Design review of a minibinder against human Hikeshi

The target was the human protein Hikeshi (HIKESHI): MFGCLVAGRLVQTAAQQVAEDKFVFDLPDYESINHVVVFMLGTIPFPEGMGGSVYFSYPDSNGMPVWQLLGFVTNGKPSAIFKISGLKSGEGSQHPFGAMNIVRTPSVAQIGISVELLDSMAQQTPVGNAAVSSVDSFTQFTQKMLDNFYNFASSFAVSQAQMTPSPSEMFIPANVVLKWYENFQRRLAQNPLFW

The starting design was a minibinder of 97 residues: SDRERLILLAKWAAMLLRKALRLARQGNTEEAKELIEKAILYLRRIEKLATTPEEEEIVEQAIEAAQEALQLLEQGKPDEVEEILQEAIELLEELIQ

Predicted starting complex, target first:
Amino acid sequence: MFGCLVAGRLVQTAAQQVAEDKFVFDLPDYESINHVVVFMLGTIPFPEGMGGSVYFSYPDSNGMPVWQLLGFVTNGKPSAIFKISGLKSGEGSQHPFGAMNIVRTPSVAQIGISVELLDSMAQQTPVGNAAVSSVDSFTQFTQKMLDNFYNFASSFAVSQAQMTPSPSEMFIPANVVLKWYENFQRRLAQNPLFW
Amino acid sequence: SDRERLILLAKWAAMLLRKALRLARQGNTEEAKELIEKAILYLRRIEKLATTPEEEEIVEQAIEAAQEALQLLEQGKPDEVEEILQEAIELLEELIQ
């Protein structure tokens, strides 16, 4: 139903279902994470009049989970980028994830998604500065990511005269993807709201 | 694929029916009926994607169970609704496998 993406990590698409309407992703080494993307898998929308409330949970100094409302995903906004770097010592929010599936280790946080009525969601207030909001913002981020990758990879392109006898093809060195990844990750850390 | 779409629709329908079951237990009959109606819409879409006789039979039985549950809620028989909804949920779990 949902996906969770952190820059530099494999996308997670197998949320743990902890209740009929509640889904969780584990975020190991969460202190190194600045942003998380939450999105709906596939083309099938939420039921009409419903959406997803997105929470971040981290262990406090006693190992107890602190839950914070990041924001929402809906049919009108099926993906969102959330800033979590400032939330790792913030105040808790009211949340629907009872004591079940409590975070167990000090270095692991969770993203929780609760499927709720839109009317109920409208009464909830996300923690400040958590939402890097809107489809337009995600589209701009995606476009900038694609442009950055293309420009970086193109700077290492080699001519076909240096490669195989397939004259219509261009090649890039295999390590260019890694170099691009490292550069893009650093740039996001310096200016994560470049939109 | 059609199979991946069928599974996702079945997961949504099952989620809706589980919420409706909880709402019915709480006496929230009108909200429970609304969620069952939404689930039936998903079941109708599953019916169009079903490609095997087994899938077709399972979704048909799930629709019948959901419609019966809706009817029982209208009659004010919430105790009888729980068993019928649980049957529909179990049928959807079979589709998901």

The site on Hikeshi combined nonpolar loop residues (Met1 and Ile44 through Pro47) with nonpolar strand residues (Phe2, Phe23, Met40, Met50, Val115 and Leu117). It also included the acidic Glu20, Asp21, Glu48, Glu116 and Asp119. Every structure and effect on binding described here is a prediction, presumably a reasonable guess, and none was measured.

The first candidate put arginine in place of Lys38, in the binder's second helix, and ranked as poorly as the start. Neither design could be placed on the target with confidence, so there were no contacts to compare. The start remained the current lead.

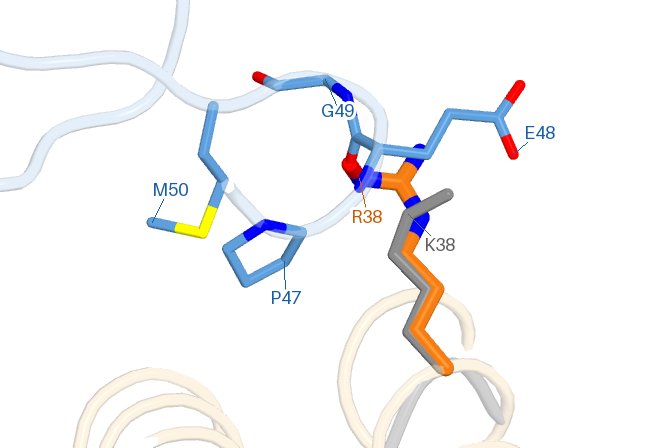
Arginine in place of Lys38 near target Pro47, Glu48, Gly49 and Met50, with the old binder laid onto the new pose, the old side chain gray, the new one orange and target residues blue. Dashes in these pictures mark polar contacts in a single prediction; only those that persist from model to model count as bonds in the text.

Alanine in place of Leu9 and isoleucine in place of Met15, both in the first helix, ranked better. The binder now had a credible pose, with Ile15 against target Met1, Asp21 and Phe23, and Ala9 just grazing target Ile44. A compact, branched side chain may have suited that largely nonpolar patch better than methionine, though the mutations were not tested separately. The pair became the current lead.

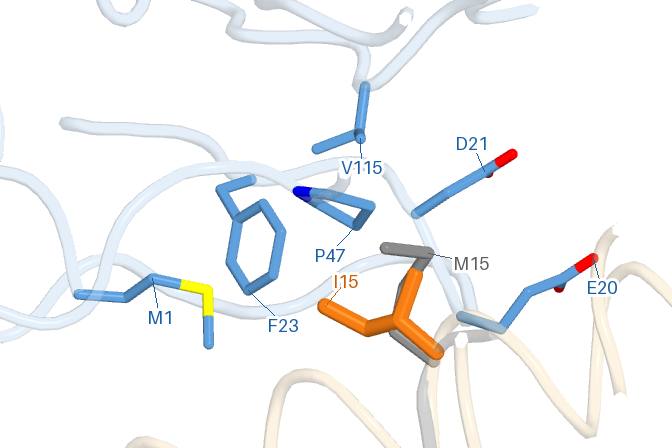
Isoleucine in place of Met15, with target Met1, Glu20, Asp21, Phe23, Pro47 and Val115.

With methionine in place of Trp12 and arginine in place of Lys38, predicted affinity was lower, and the pose became uncertain. Trp12 had lain against target Met1, Ile44, Pro45, Phe46, Pro47 and Val115 and hydrogen bonded to the Pro45 backbone, while Lys38 had bonded to the backbone of target Glu48. Methionine has neither tryptophan's broad ring nor its NH donor, which made it the likelier cause, although arginine may have contributed. Neither was kept.

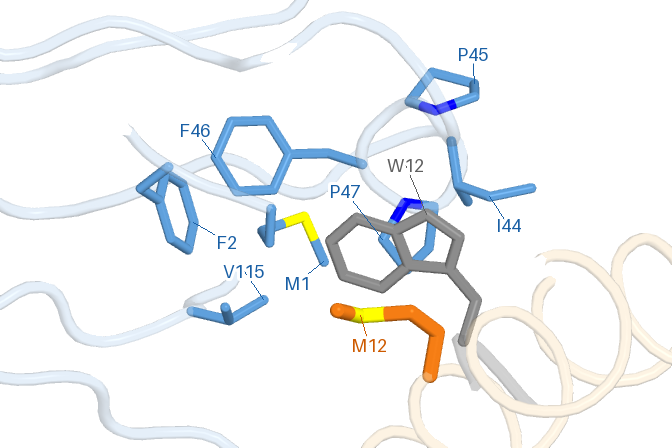
Methionine in place of Trp12, with target Met1, Phe2, Ile44 through Pro47 and Val115.

Leucine in place of Ala9, together with phenylalanine in place of Ile15, ranked worse and was dropped. No dependable pose remained to replace Ala9's light touch on target Ile44 or Ile15's fit against target Met1, Asp21 and Phe23. Both mutations added bulk, so crowding was plausible, but this candidate alone could not show where.

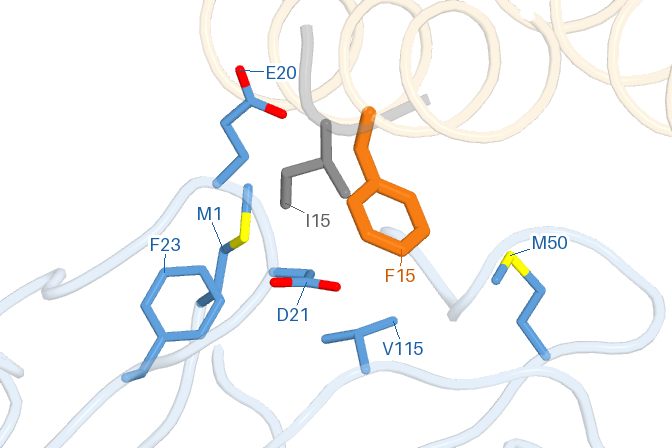
Phenylalanine in place of Ile15, with target Met1, Glu20, Asp21, Phe23, Met50 and Val115.

Leucine in place of Ala9, together with arginine in place of Lys11, made the modelled interaction stronger, and both joined the current lead. Leu9 rested on target Ile44, which alanine had hardly reached, while Arg11 lay against target Met1 as lysine had. Ile15 shifted from target Met1 and Phe23 to Val115, binder Leu16 and Leu35 reached target Met50 and Leu117 respectively, and binder Arg18 stopped packing against target Glu20. Fuller coverage of Ile44 may have helped. Since leucine was acceptable at position 9, phenylalanine became the likelier problem in the previous candidate.

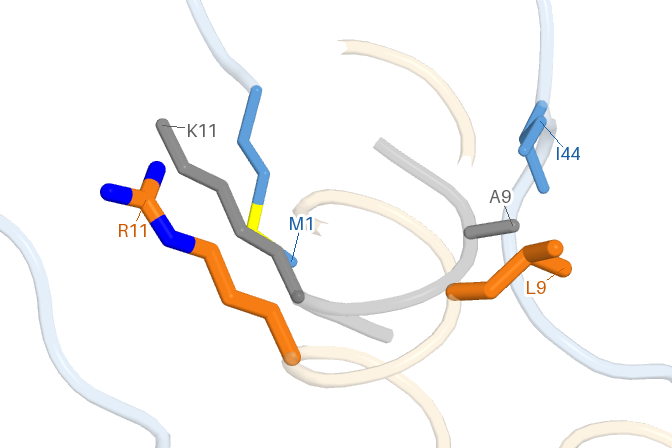
Arginine in place of Lys11 and leucine in place of Ala9, with target Met1 and Ile44.

Lysine in place of Arg11 and methionine in place of Leu16 gave higher predicted affinity and were carried forward. Position 11 stayed against target Met1, and Met16 touched target Pro47, whereas leucine had touched both Pro47 and Met50. These contacts did not explain the gain. The current lead now differed from the start only by Ile15 and Met16.

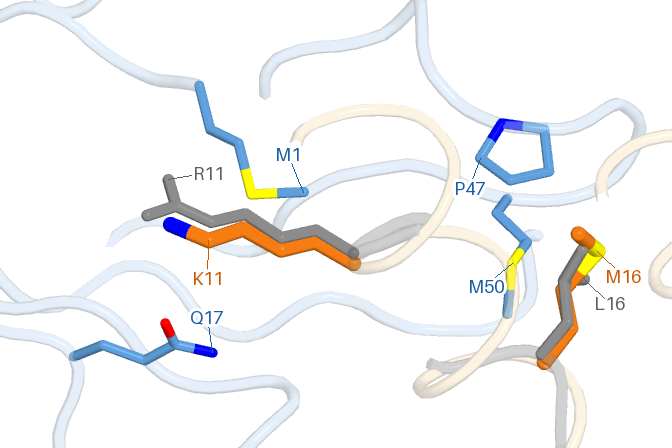
Methionine in place of Leu16 and lysine in place of Arg11, with target Met1, Gln17, Pro47 and Met50.

A candidate with leucine in place of both Met16 and Gln26 ranked worse and was set aside. Leu16 kept target Pro47 and regained Met50, binder Ile15 also reached Met50, and binder Lys19 formed a salt bridge with target Glu116. Position 26 had no lasting contact with the target in either form. The added contacts did not account for the decline, and either mutation could have caused it.

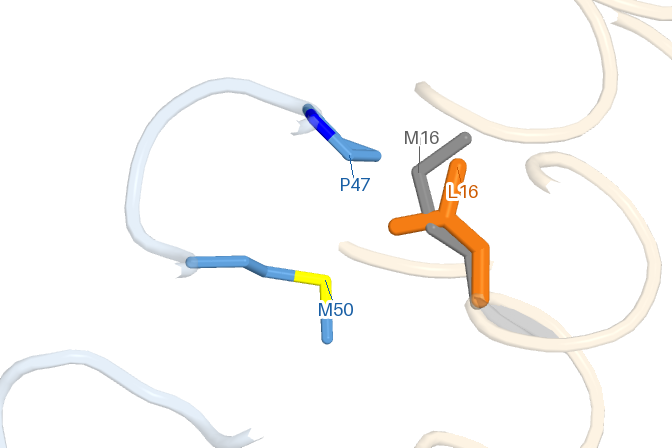
Leucine in place of Met16, with target Pro47 and Met50.

Phenylalanine in place of Leu8 and leucine in place of Met16 made the modelled interaction far weaker. Leu8 had sat against target Met1 and Ile44, and Met16 against Pro47, but the new design had no reliable placement. A rigid aromatic ring may have been too large for the space at position 8, though its effect was not isolated. The current lead stood.

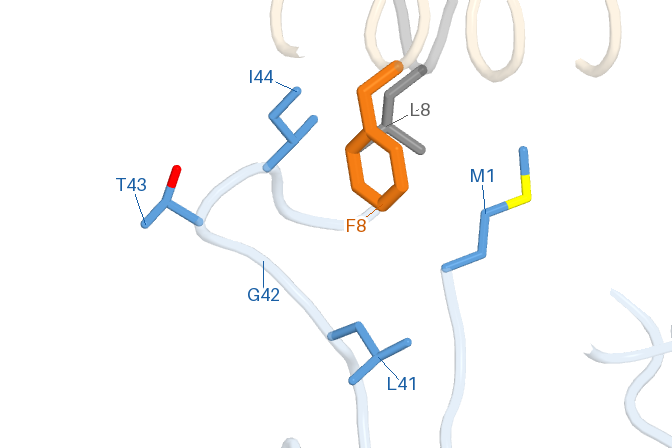
Phenylalanine in place of Leu8, with target Met1, Leu41, Gly42, Thr43 and Ile44.

Leucine in place of Met16, lysine in place of Leu41 and isoleucine in place of Arg45 together ranked far worse, left the pose unresolved and were discarded. In the current lead, Met16 touched target Pro47, binder Leu41 made no consistent target contact, and Arg45 only brushed target Ile44. Such modest contacts hardly explained so large a loss. Changing the pattern of charged and nonpolar residues on the second helix may have disturbed the binder's own fold.

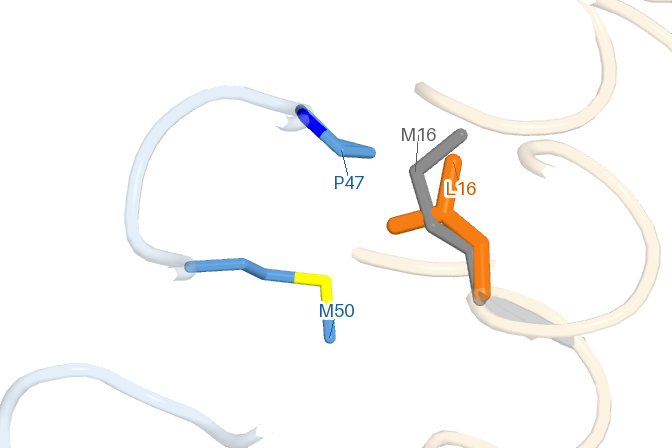
Leucine in place of Met16, beside target Pro47 and Met50.

With isoleucine in place of Leu8, arginine in place of Glu31 and lysine in place of Glu93, predicted affinity was far higher. Glu93, in the fourth helix, had held a negative charge close to target Glu20, whereas Lys93 lay against that residue and formed a salt bridge with it. In the second helix, Arg31 paired with target Asp119, where glutamate had made no stable contact. Ile8 kept target Ile44 but left Met1. Binder Arg5 also reached Ile44, Ile89 met target Glu20, and Lys19 bridged to target Glu116. A better charge match with the acidic site was a likely explanation, but no single mutation could be credited. All three entered the current lead.

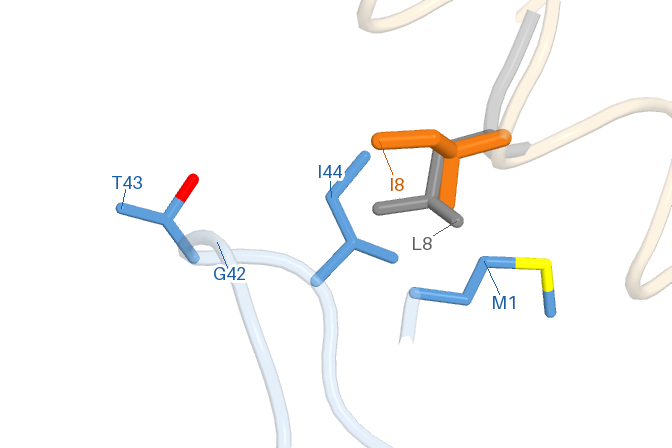
Isoleucine in place of Leu8, with target Met1, Gly42, Thr43 and Ile44.

Tyrosine in place of Glu34 left the ranking about the same and was not adopted. This second-helix position, previously without a regular partner on the target, gained a hydrogen bond to target Glu48. Binder Leu35 reached target Met50, while Ile89 lost target Glu20. The new bond may have been worth little more than the bonds to water it replaced.

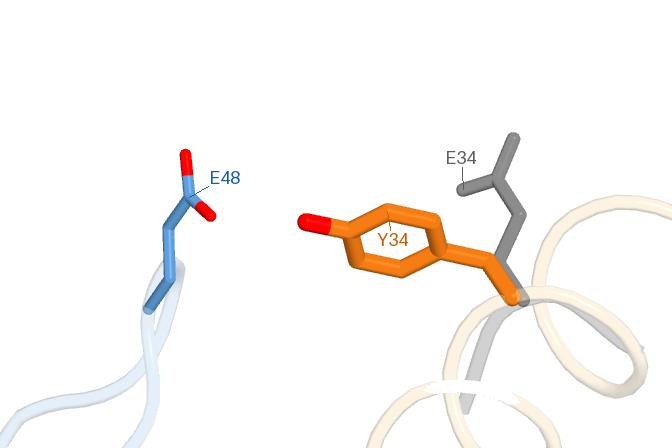
Tyrosine in place of Glu34, with target Glu48.

Tyrosine in place of Ile96, near the end of the fourth helix, made little difference to predicted affinity. Isoleucine had made no persistent target contact, and tyrosine only skimmed target Gln17 and Glu20. Binder Leu23 gained target Leu117 and Leu35 gained Met50, but binder Lys11 lost a hydrogen bond to Gln17, Trp12 lost target Met40, and Lys19 lost its bridge to Glu116. These shifts may have cancelled out, and the current lead was retained.

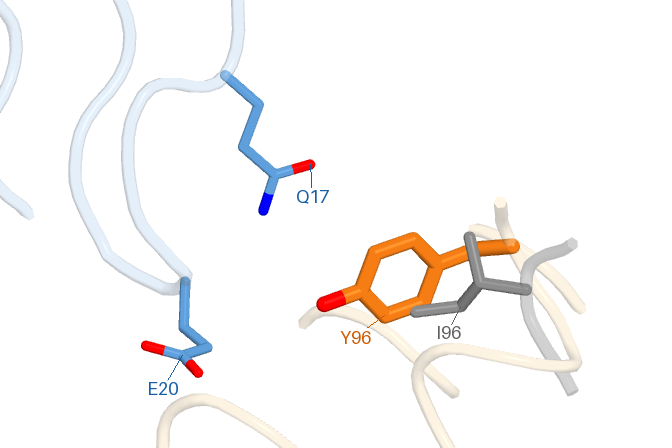
Tyrosine in place of Ile96, with target Gln17 and Glu20.

Leucine in place of Met16, combined with tyrosine in place of Ile96, ranked about level with the current lead and was not kept. Leu16 touched target Pro47 as methionine had, and Tyr96 settled against target Gln17. Binder Trp12, Lys19 and Leu35 lost their packing against target Met40, Asp21 and Leu117 respectively. Since tyrosine alone had ranked similarly, leucine at position 16 appeared to cost little here, a reason not to blame it alone for the earlier losses.

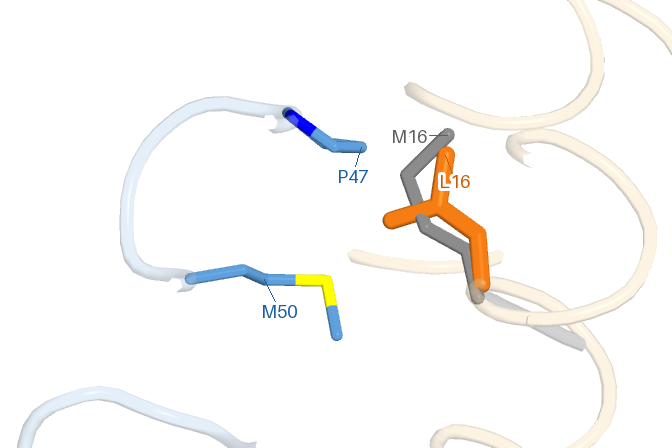
Leucine in place of Met16, shown with target Pro47 and Met50.

Tyrosine in place of Arg18, in the first helix, made the modelled interaction slightly stronger and was kept. Arginine had formed a salt bridge with target Glu20, whereas the tyrosine lay against both Glu20 and Asp21. Binder Lys11 lost its hydrogen bond to target Gln17, and Ile15 and Ile89 lost contact with Glu20. With Lys93 already paired to Glu20, covering the surface may have been marginally more useful than another positive charge.

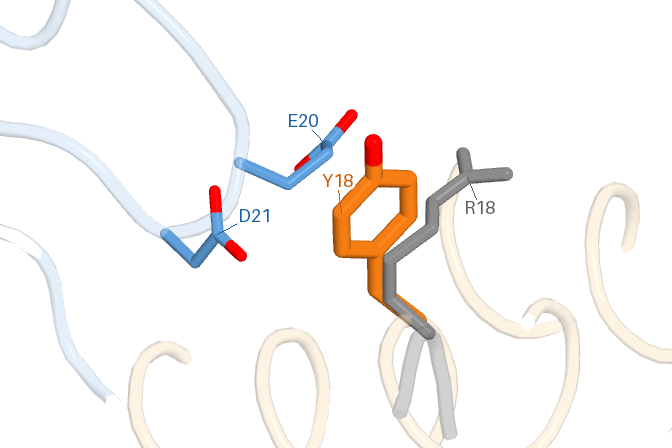
Tyrosine in place of Arg18, with target Glu20 and Asp21.

That candidate was the best overall, ranking far better than the start and having a confidently predicted interface. It carried Ile8, Ile15, Met16, Tyr18, Arg31 and Lys93 as its mutations: SDRERLIILAKWAAIMLYKALRLARQGNTERAKELIEKAILYLRRIEKLATTPEEEEIVEQAIEAAQEALQLLEQGKPDEVEEILQEAIELLKELIQ

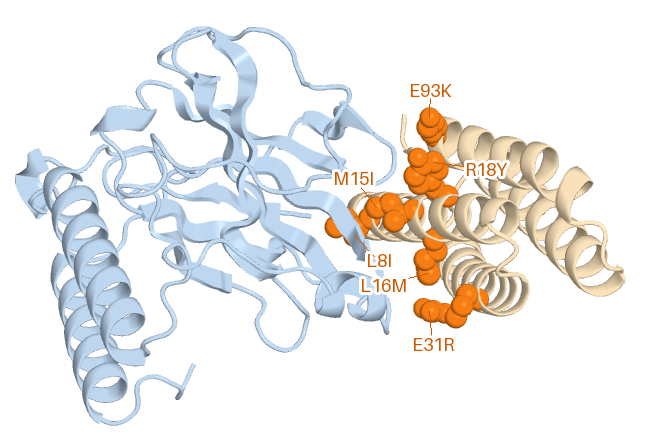
The whole final complex, with the target pale blue, the binder pale orange and side chains that differ from the start as orange spheres.

The predictions favored a binder whose first helix covered Hikeshi's nonpolar patch. At its center was Trp12, spanning target Met1, Met40, Pro45 through Pro47 and Val115, with hydrogen bonding to the backbone at Ile44 and Pro45. Around it they favored medium-sized nonpolar side chains: Ile8 and Leu9 on target Ile44, Ile15 by target Phe23 and Val115, and Met16 on target Pro47, although leucine at 16 did about as well in one setting. Binder Tyr18 added a slight predicted gain over target Glu20 and Asp21. From the binder's second helix, Leu35 and Tyr42 covered target Leu117 and Pro47, and Lys38 bonded to the backbone of target Glu48.

Around that core, the predictions favored positive charges facing the target's acids: binder Lys19 with Asp21 and Glu116, Arg31 with Asp119, and Lys93 with Glu20. Binder Glu90 still sat near target Glu20, a possible repulsion that went untested. The changes to avoid, each seen only alongside other mutations, were replacing Trp12 with methionine, placing phenylalanine at 8 or 15, and combining lysine at 41 with isoleucine at 45. Tyrosines at 34 and 96 added contacts without raising predicted affinity.